The target was a PqqD family protein from Microcoleaceae, or possibly one domain of it.

Target sequence: MPKFYIPKYVTTTILEDVIILMDLRKNTYYALKDSAVEFWQALEKYDSFDLAINEVSKSYNASKDVIKKDMENFVFSLLKAGLLDRRPTGI

Starting nanobody (VHH), numbered sequentially along the chain: QVQLQESGGGLVQAGGSLRLSCAASGNLGNIDRTGWYRQAPGKEREFVAGIYSGGSTRYADSVKGRFTISRDNAKNTVYLQMNSLKPEDTAVYYCAVLKRIPGSIHLFNIYWGQGTQVTVSS

Predicted structure:
Amino acid sequence: MPKFYIPKYVTTTILEDVIILMDLRKNTYYALKDSAVEFWQALEKYDSFDLAINEVSKSYNASKDVIKKDMENFVFSLLKAGLLDRRPTGI
Amino acid sequence: QVQLQESGGGLVQAGGSLRLSCAASGNLGNIDRTGWYRQAPGKEREFVAGIYSGGSTRYADSVKGRFTISRDNAKNTVYLQMNSLKPEDTAVYYCAVLKRIPGSIHLFNIYWGQGTQVTVSS
């Protein structure tokens, strides 16, 4: 399972029902809502995709497989936007 | 791109009223919500009120019953009516739009206005 990292240039701010992410390189703001908020917070806490999926699954009545597929697509969007990085340490 | 222009801020005595406006222009498709946020000196920006694409509204507990958010779709403008203002309402008020990113799941762009100062004197 590849590990994902929140880059140092991404900051997180919680505004009641959304998380605001700022990419400090681009001065670009993003928002996350609903299950994405819970997933992001779990990823910050556990630093594990599988543990984050388990945490989100506790809060929603959808099957774990449905949640996993949905969050995989979300991770793809985050990687494409540069809000996550999957590189291991070192070059 | 979405451009937001706030107006209507100013100095008002406690108990008074102000009406803020947020005029939106640019590419206005796929908007999930328009909202008002505020930031007082030395504090983090906080949610005040929001209006969703379907017309439902939401308010922070601290402003419920005093503030009303509304929308005029013909003018692409969202309003915040602020009544019974208190000194603790003093802040810079920002309009923000959450716009869905095409092809992305759960990820939105957020666009901010420049802010308008509201000062409530005792």
């Amino acid at each position: 399972m590849p590990k994902f990292y929140i880059p140092k240039y991404v900051t997180t701010t919680i505004l009641e029902d959304v998380i605001i992410l700022m990419d400090l390189r681009k001065n670009t703001y993003y928002a996350l809502k609903d299950s994405a908020v819970e997933f992001w917070q779990a990823l910050e806490k556990y630093d594990s995709f599988d543990l984050a999926i388990n945490e989100v699954s506790k809060s929603y009545n959808a099957s774990k497989d449905v949640i996993k597929k949905d969050m995989e697509n979300f991770v793809f969007s985050l990687l494409k936007a540069g809000l996550l990085d999957r590189r291991p340490t070192g070059i | 791109q979405v451009q937001l222009q706030e107006s209507g801020g100013g100095l008002v005595q406690a108990g008074g009223s102000l009406r803020l406006s947020c005029a939106a222009s640019g590419n206005l498709g796929n908007i999930d919500r328009t909202g008002w946020y505020r930031q007082a000196p030395g504090k983090e920006r906080e949610f005040v009120a929001g209006i969703y694409s379907g017309g439902s509204t939401r308010y922070a507990d601290s402003v419920k019953g005093r503030f009303t958010i509304s929308r005029d779709n013909a003018k692409n403008t969202v309003y915040l009516q602020m009544n019974s203002l208190k000194p603790e309402d003093t802040a810079v008020y920002y309009c923000a739009v959450l716009k869905r990113i095409p092809g992305s799941i759960h990820l939105f762009n957020i666009y901010w206005g420049q802010g308008t100062q509201v000062t409530v004197s005792s």

All structures and binding outcomes here were computed, with no experimental measurement behind them.

## Variant 1: I105S

The I105S variant was predicted to bind the target better than the starting design. In CDR3, Ile105 had only grazed target Asp70. Ser105 lay against Asn73 of the target helix, and its backbone hydrogen-bonded to target Ser77, suggesting that a small polar residue let the loop settle against this polar surface. This variant became the template for further mutations.

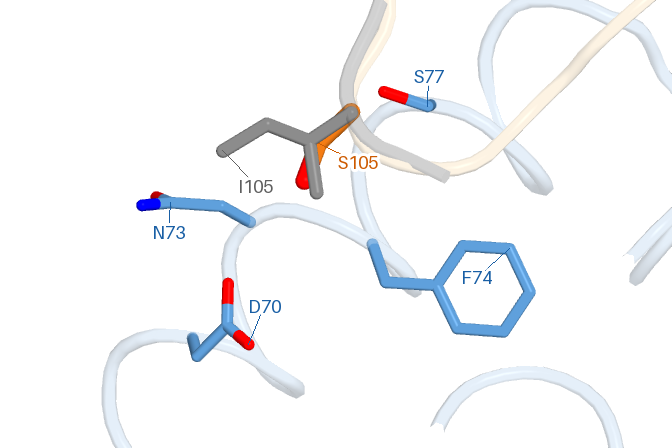
I105S beside target Asp70, Asn73, Phe74 and Ser77, with the old side chain gray, the new one orange and target residues blue. Here and below, any dashes link polar atoms that lie close in one sampled model; the description keeps to bonds found in a majority of the models.

## Variant 2: G103T

The G103T variant was expected to bind about as strongly as the template. Gly103 in CDR3 had brushed target Ser77, and threonine added only a marginal contact with target Lys80. Binder Arg58 gained salt bridges to target Glu16 and Asp17 without evident benefit. The template was unchanged.

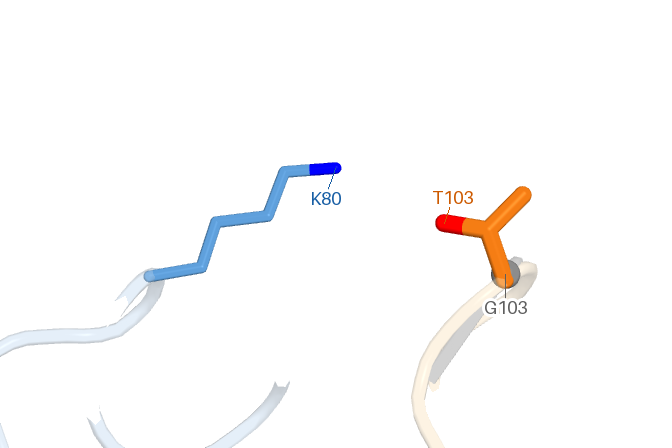
G103T shown with target Lys80.

## Variant 3: D32P

D32P resulted in poorer predicted binding. Asp32 in CDR1 had formed a salt bridge with target Lys33, whereas the uncharged proline made no lasting contact. Loss of the charge pair was the likely cause, although proline may also have constrained the loop. Asp32 was retained.

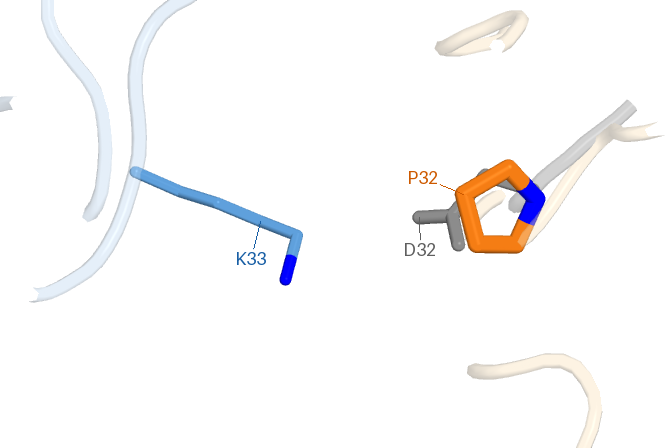
D32P shown with target Lys33.

## Variant 4: I110L

For I110L, computed binding improved relative to the template. Ile110 in CDR3 had rested on target Ile20, Tyr29, Tyr30 and Ala31, with a main-chain hydrogen bond to Tyr29. Leucine kept all but the Ala31 contact. Elsewhere, binder Arg58 gained a salt bridge to target Asp17, and binder Asn109 lost a hydrogen bond to the target Tyr29 backbone. These contacts did not clearly explain the gain, though leucine's branching may have suited the hydrophobic strand surface better. I110L was carried forward.

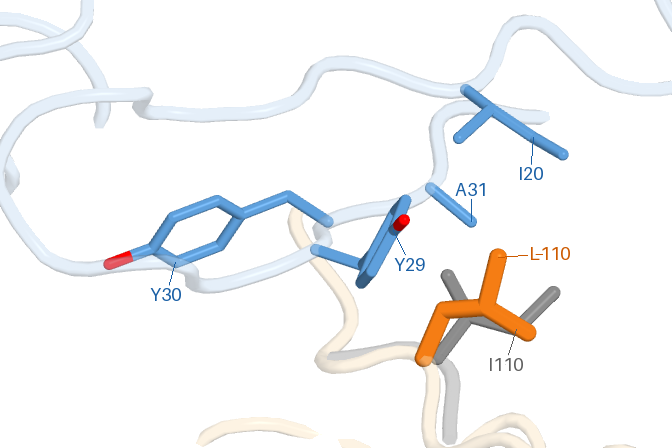
I110L against target Ile20, Tyr29, Tyr30 and Ala31.

## Variant 5: L110W

The predicted consequence of L110W for complex formation was a loss. Tryptophan preserved the backbone bond to target Tyr29 and the contact with target Ile20, but its side chain moved off Tyr29 and Tyr30 toward Val18 and Ala31. Binder Leu98 lost its own contact with target Ala31, so the large indole may have crowded a neighbor while fitting the site less well. Leu110 stayed.

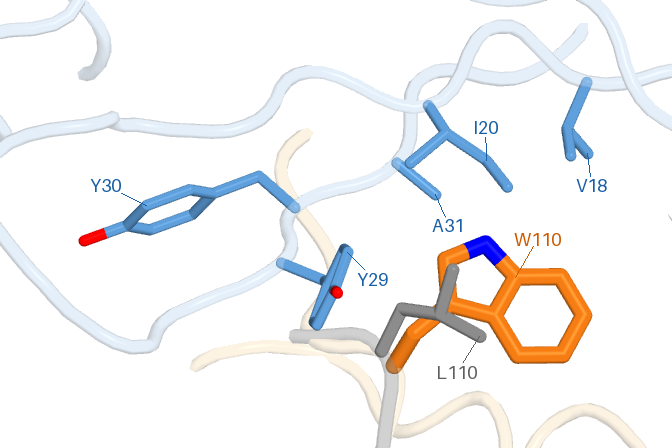
L110W among target Val18, Ile20, Tyr29, Tyr30 and Ala31.

## Variant 6: H106K

For H106K, binding was expected to hold at about the template's level. His106 in CDR3 had nestled against the helical target residues Ala36, Asp70 and Phe74 and hydrogen-bonded to Asp70. Lysine lay along target Ala36, Met71 and Phe74 and formed a salt bridge with Asp70. Either residue apparently supplied both a packing surface and a polar partner for the carboxylate. His106 was kept.

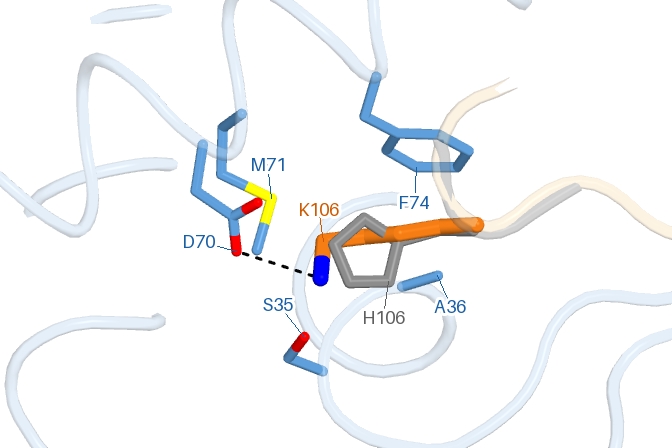
H106K with target Ser35, Ala36, Asp70, Met71 and Phe74.

## Variant 7: F108A

The F108A variant was modelled as a far worse binder than the template. Phe108 in CDR3 had covered target Ala31 and Lys33, and alanine retained only the main-chain hydrogen bond to Ala31. Binder Ser105 also lost its contacts with the target helix. A new backbone bond from binder His106 to target Lys33 did not compensate, implying that position 108 needed a substantial side chain. The mutation was discarded.

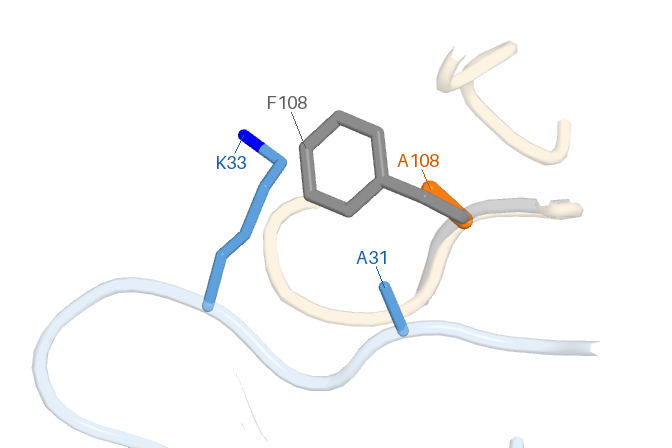
F108A beside target Ala31 and Lys33.

## Variant 8: L98D+L107M

The L98D+L107M variant was predicted to bind much less strongly. In CDR3, Leu98 had contacted target Ala31, whereas Asp98 formed a salt bridge with target Lys33. Met107 kept the contact of Leu107 with target Tyr30 but exchanged Leu83 for Leu32 and Ser77. Binder Ser105 left the target helix, and framework Trp112 left target Leu15. A charge at a nonpolar site may have been costly, but the two effects could not be separated. Neither mutation was kept.

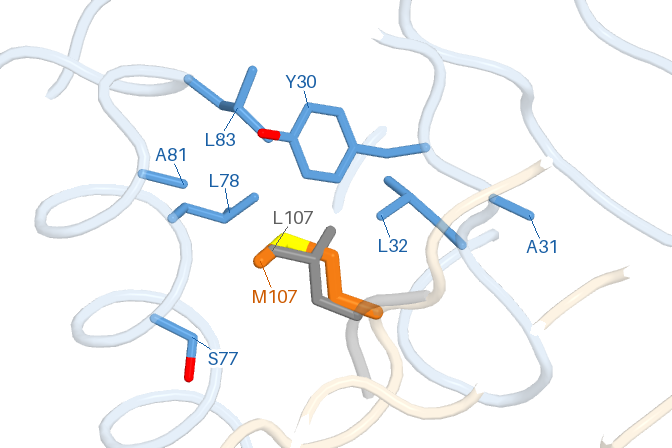
L107M with target Tyr30, Ala31, Leu32, Ser77, Leu78, Ala81 and Leu83.

## Variant 9: Y52F+F108L

Y52F+F108L resulted in improved predicted binding. Tyr52 in CDR2 had made only glancing contact with target Asp17, and Phe52 made no persistent contact. Leu108 reproduced phenylalanine's packing on target Ala31 and Lys33 and its backbone bond to Ala31.

Nearby, binder His106 gained a backbone bond to target Lys33, binder Leu107 reached target Ser77, and binder Arg33 no longer lay close to the like-charged Lys33. Binder Ser105 lost its helix contacts. This comparison alone could not assign the gain to either mutation, and both entered the template.

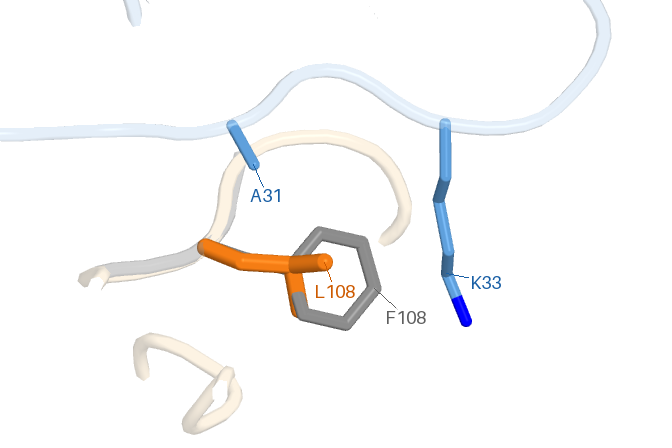
F108L beside target Ala31 and Lys33.

## Variant 10: L108F

For L108F, computed binding weakened relative to the template. The direct contacts with target Ala31 and Lys33 were unchanged, but the surrounding shifts seen in variant 9 were reversed, including the separation of binder Arg33 from target Lys33. Because binder Phe52 remained, this reversion isolated a benefit of leucine at position 108. Leucine seemingly covered the site, as alanine could not, while accommodating its neighbors better than phenylalanine did. Leu108 was retained.

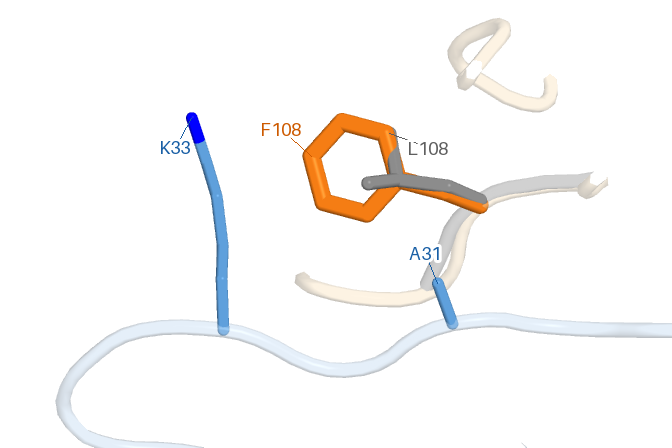
L108F beside target Ala31 and Lys33.

## Variant 11: L98F+L108F

The modelled effect of L98F+L108F on complex formation was a loss. Phe98 added target Val18 to the Ala31 contact made by leucine, and Phe108 touched the same residues as Leu108. Hydrogen bonds from binder Ser104 to target Ser77 and from the binder His106 backbone to target Lys33 disappeared. Since L108F alone was unfavorable, L98F could not be blamed, but its extra contact did not rescue the pair. The template was unchanged.

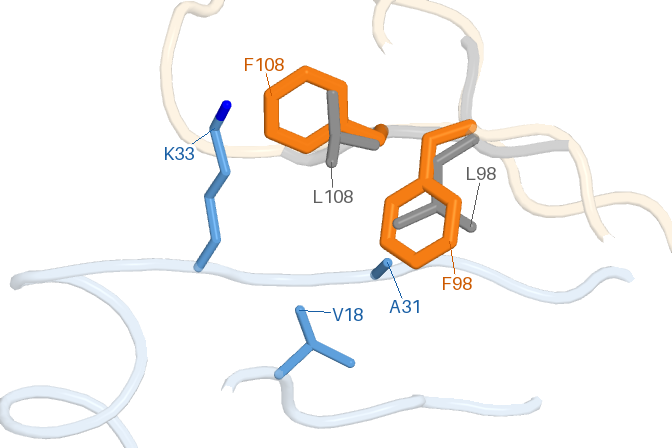
L98F+L108F with target Val18, Ala31 and Lys33.

## Variant 12: L98T+S104N

For L98T+S104N, binding was expected to fall sharply. The shorter, more polar Thr98 scarcely reached target Ala31, on which leucine had rested. Asn104 in CDR3 preserved serine's hydrogen bond to target Ser77 and added packing against it. Lost nonpolar contact at position 98 was the more apparent explanation, although neither mutation was examined alone. Both were dropped.

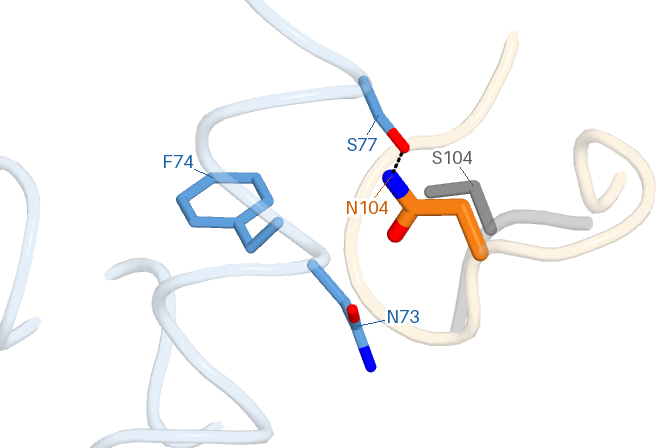
S104N near target Asn73, Phe74 and Ser77.

## Variant 13: L107Y

The L107Y variant was predicted to be a far worse binder than the template. Leu107 had occupied a largely hydrophobic site formed by target Tyr30, Ser77, Leu78 and Leu83, between strand and helix. With tyrosine, the binder could not be placed reliably, so no new contacts could be assigned. The rigid phenol was plausibly too large for this site. Leu107 stayed.

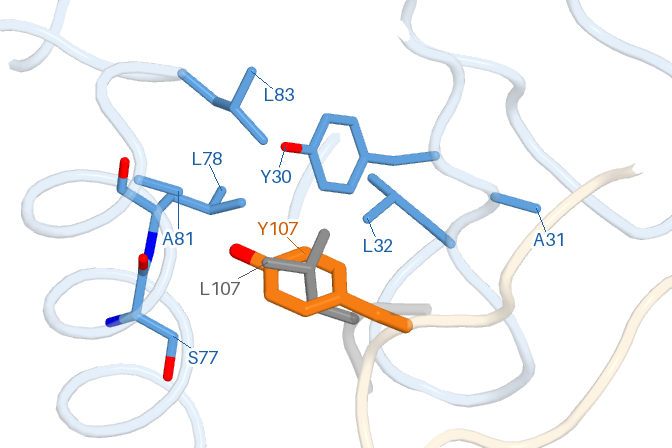
L107Y with target Tyr30, Ala31, Leu32, Ser77, Leu78, Ala81 and Leu83.

## Variant 14: R33N

The R33N variant was predicted to bind less strongly. Arg33 in CDR1 had formed a salt bridge with target Asp17, while the neutral asparagine only skimmed target Lys33. The backbone bond between binder His106 and target Lys33 was also lost. Removing a charge pair without replacing it was the likely cost, and the mutation was not adopted.

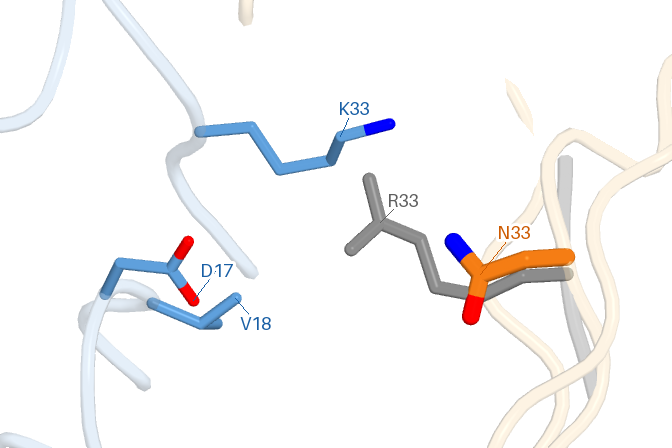
R33N near target Asp17, Val18 and Lys33.

## Variant 15: R33E

R33E resulted in improved predicted binding. Glutamate gave up arginine's salt bridge to target Asp17 and formed one with target Lys33. Asp17 gained new partners in the binder framework, hydrogen-bonding to Tyr37 and packing against Tyr37 and Phe47. These gains apparently outweighed the loss of the Phe47 contact with target Glu16 and of the hydrogen bonds from binder Ser104 and His106 to target Ser77 and Lys33. Together with R33N, this suggested that the benefit came from supplying an acid rather than simply removing arginine. R33E joined the template.

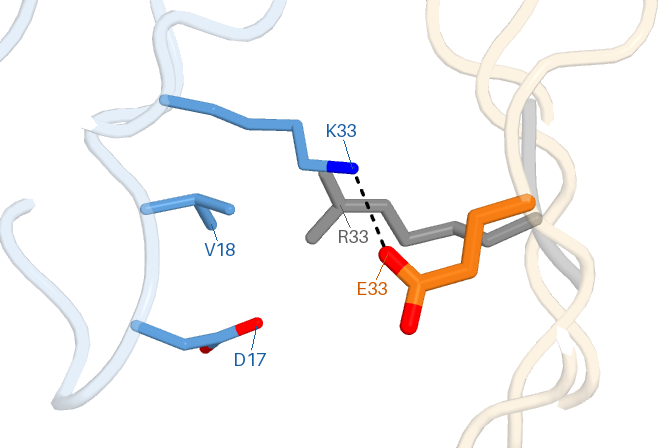
R33E near target Asp17, Val18 and Lys33.

## Variant 16: S104D+L110S

For S104D+L110S, computed binding was greatly weakened. Asp104 hydrogen-bonded to target Ser77, which serine had only brushed in this template. Ser110 kept the backbone bond to target Tyr29 but lost all of leucine's packing on target Ile20, Tyr29 and Tyr30. Binder Tyr37 also disengaged from target Asp17. Uncovering the hydrophobic strand surface was a plausible cause, but the mutations were not separated. Neither was kept.

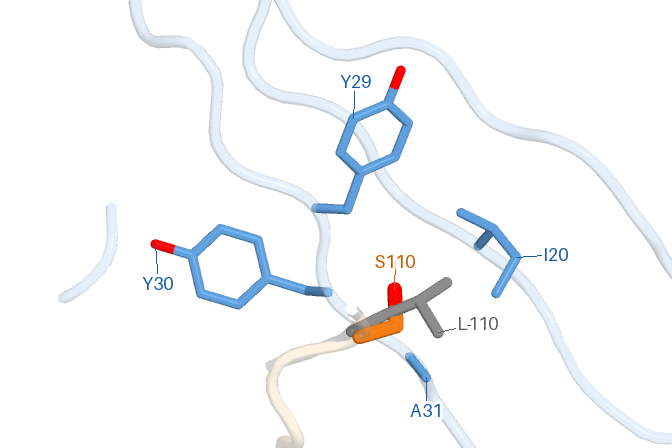
L110S against target Ile20, Tyr29, Tyr30 and Ala31.

## Variant 17: N30E

N30E made essentially no difference to predicted complex formation. Neither asparagine nor glutamate at this CDR1 position made sustained contact with the target, so the added charge presumably had no partner within reach. The template was unchanged.

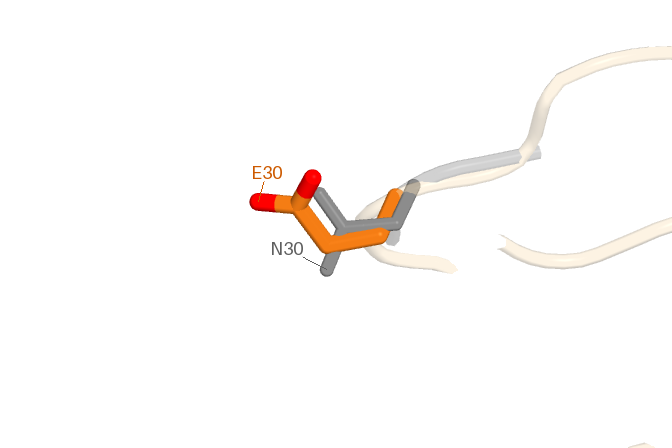
N30E, with no target residue close enough to be drawn.

## Final design and target preferences

The best design was variant 15, which carried R33E+Y52F+I105S+F108L+I110L. It was predicted to bind far better than the starting nanobody, and its interface was modelled with confidence.

Final sequence: QVQLQESGGGLVQAGGSLRLSCAASGNLGNIDETGWYRQAPGKEREFVAGIFSGGSTRYADSVKGRFTISRDNAKNTVYLQMNSLKPEDTAVYYCAVLKRIPGSSHLLNLYWGQGTQVTVSS

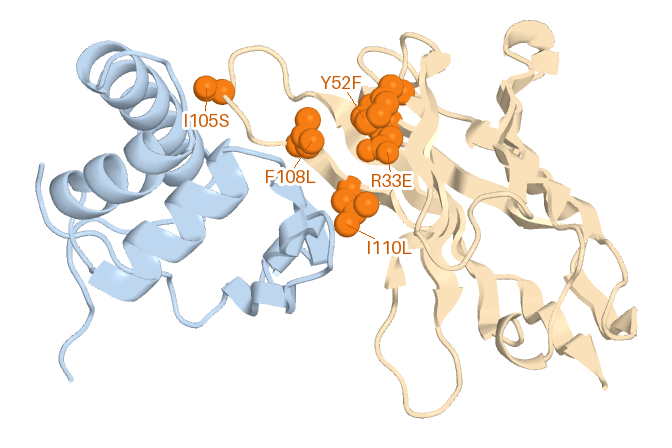
The final complex, with the target pale blue, the binder pale orange and the side chains that differ from the start shown as orange spheres.

The predictions favored a CDR3 paired through its backbone with target Tyr29 and Ala31 and anchored by medium-sized aliphatic side chains. Leucine was preferred at binder position 107 (against target Tyr30 and Leu83), position 108 (Ala31 and Lys33) and position 110 (Ile20, Tyr29 and Tyr30). Aromatic residues fared worse at all three, and backbone bonds alone did not appear sufficient when side chains were made small. Leu98, over target Ala31, also seemed worth preserving, although it was only ever changed alongside another mutation.

Against the target helix, the predictions favored serine over isoleucine at binder position 105 and accepted either histidine or lysine at 106 as a partner for target Asp70. Target Lys33 was best met by acidic residues at binder positions 32 and 33, leaving target Asp17 to binder Tyr37, Phe47 and Arg58. The mutations tried at positions 30 and 103 offered no predicted gain, and a separate benefit of Y52F was not established. Overall, the predictions argued against removing the CDR1 charge pairs and against enlarging or stripping the CDR3 leucines.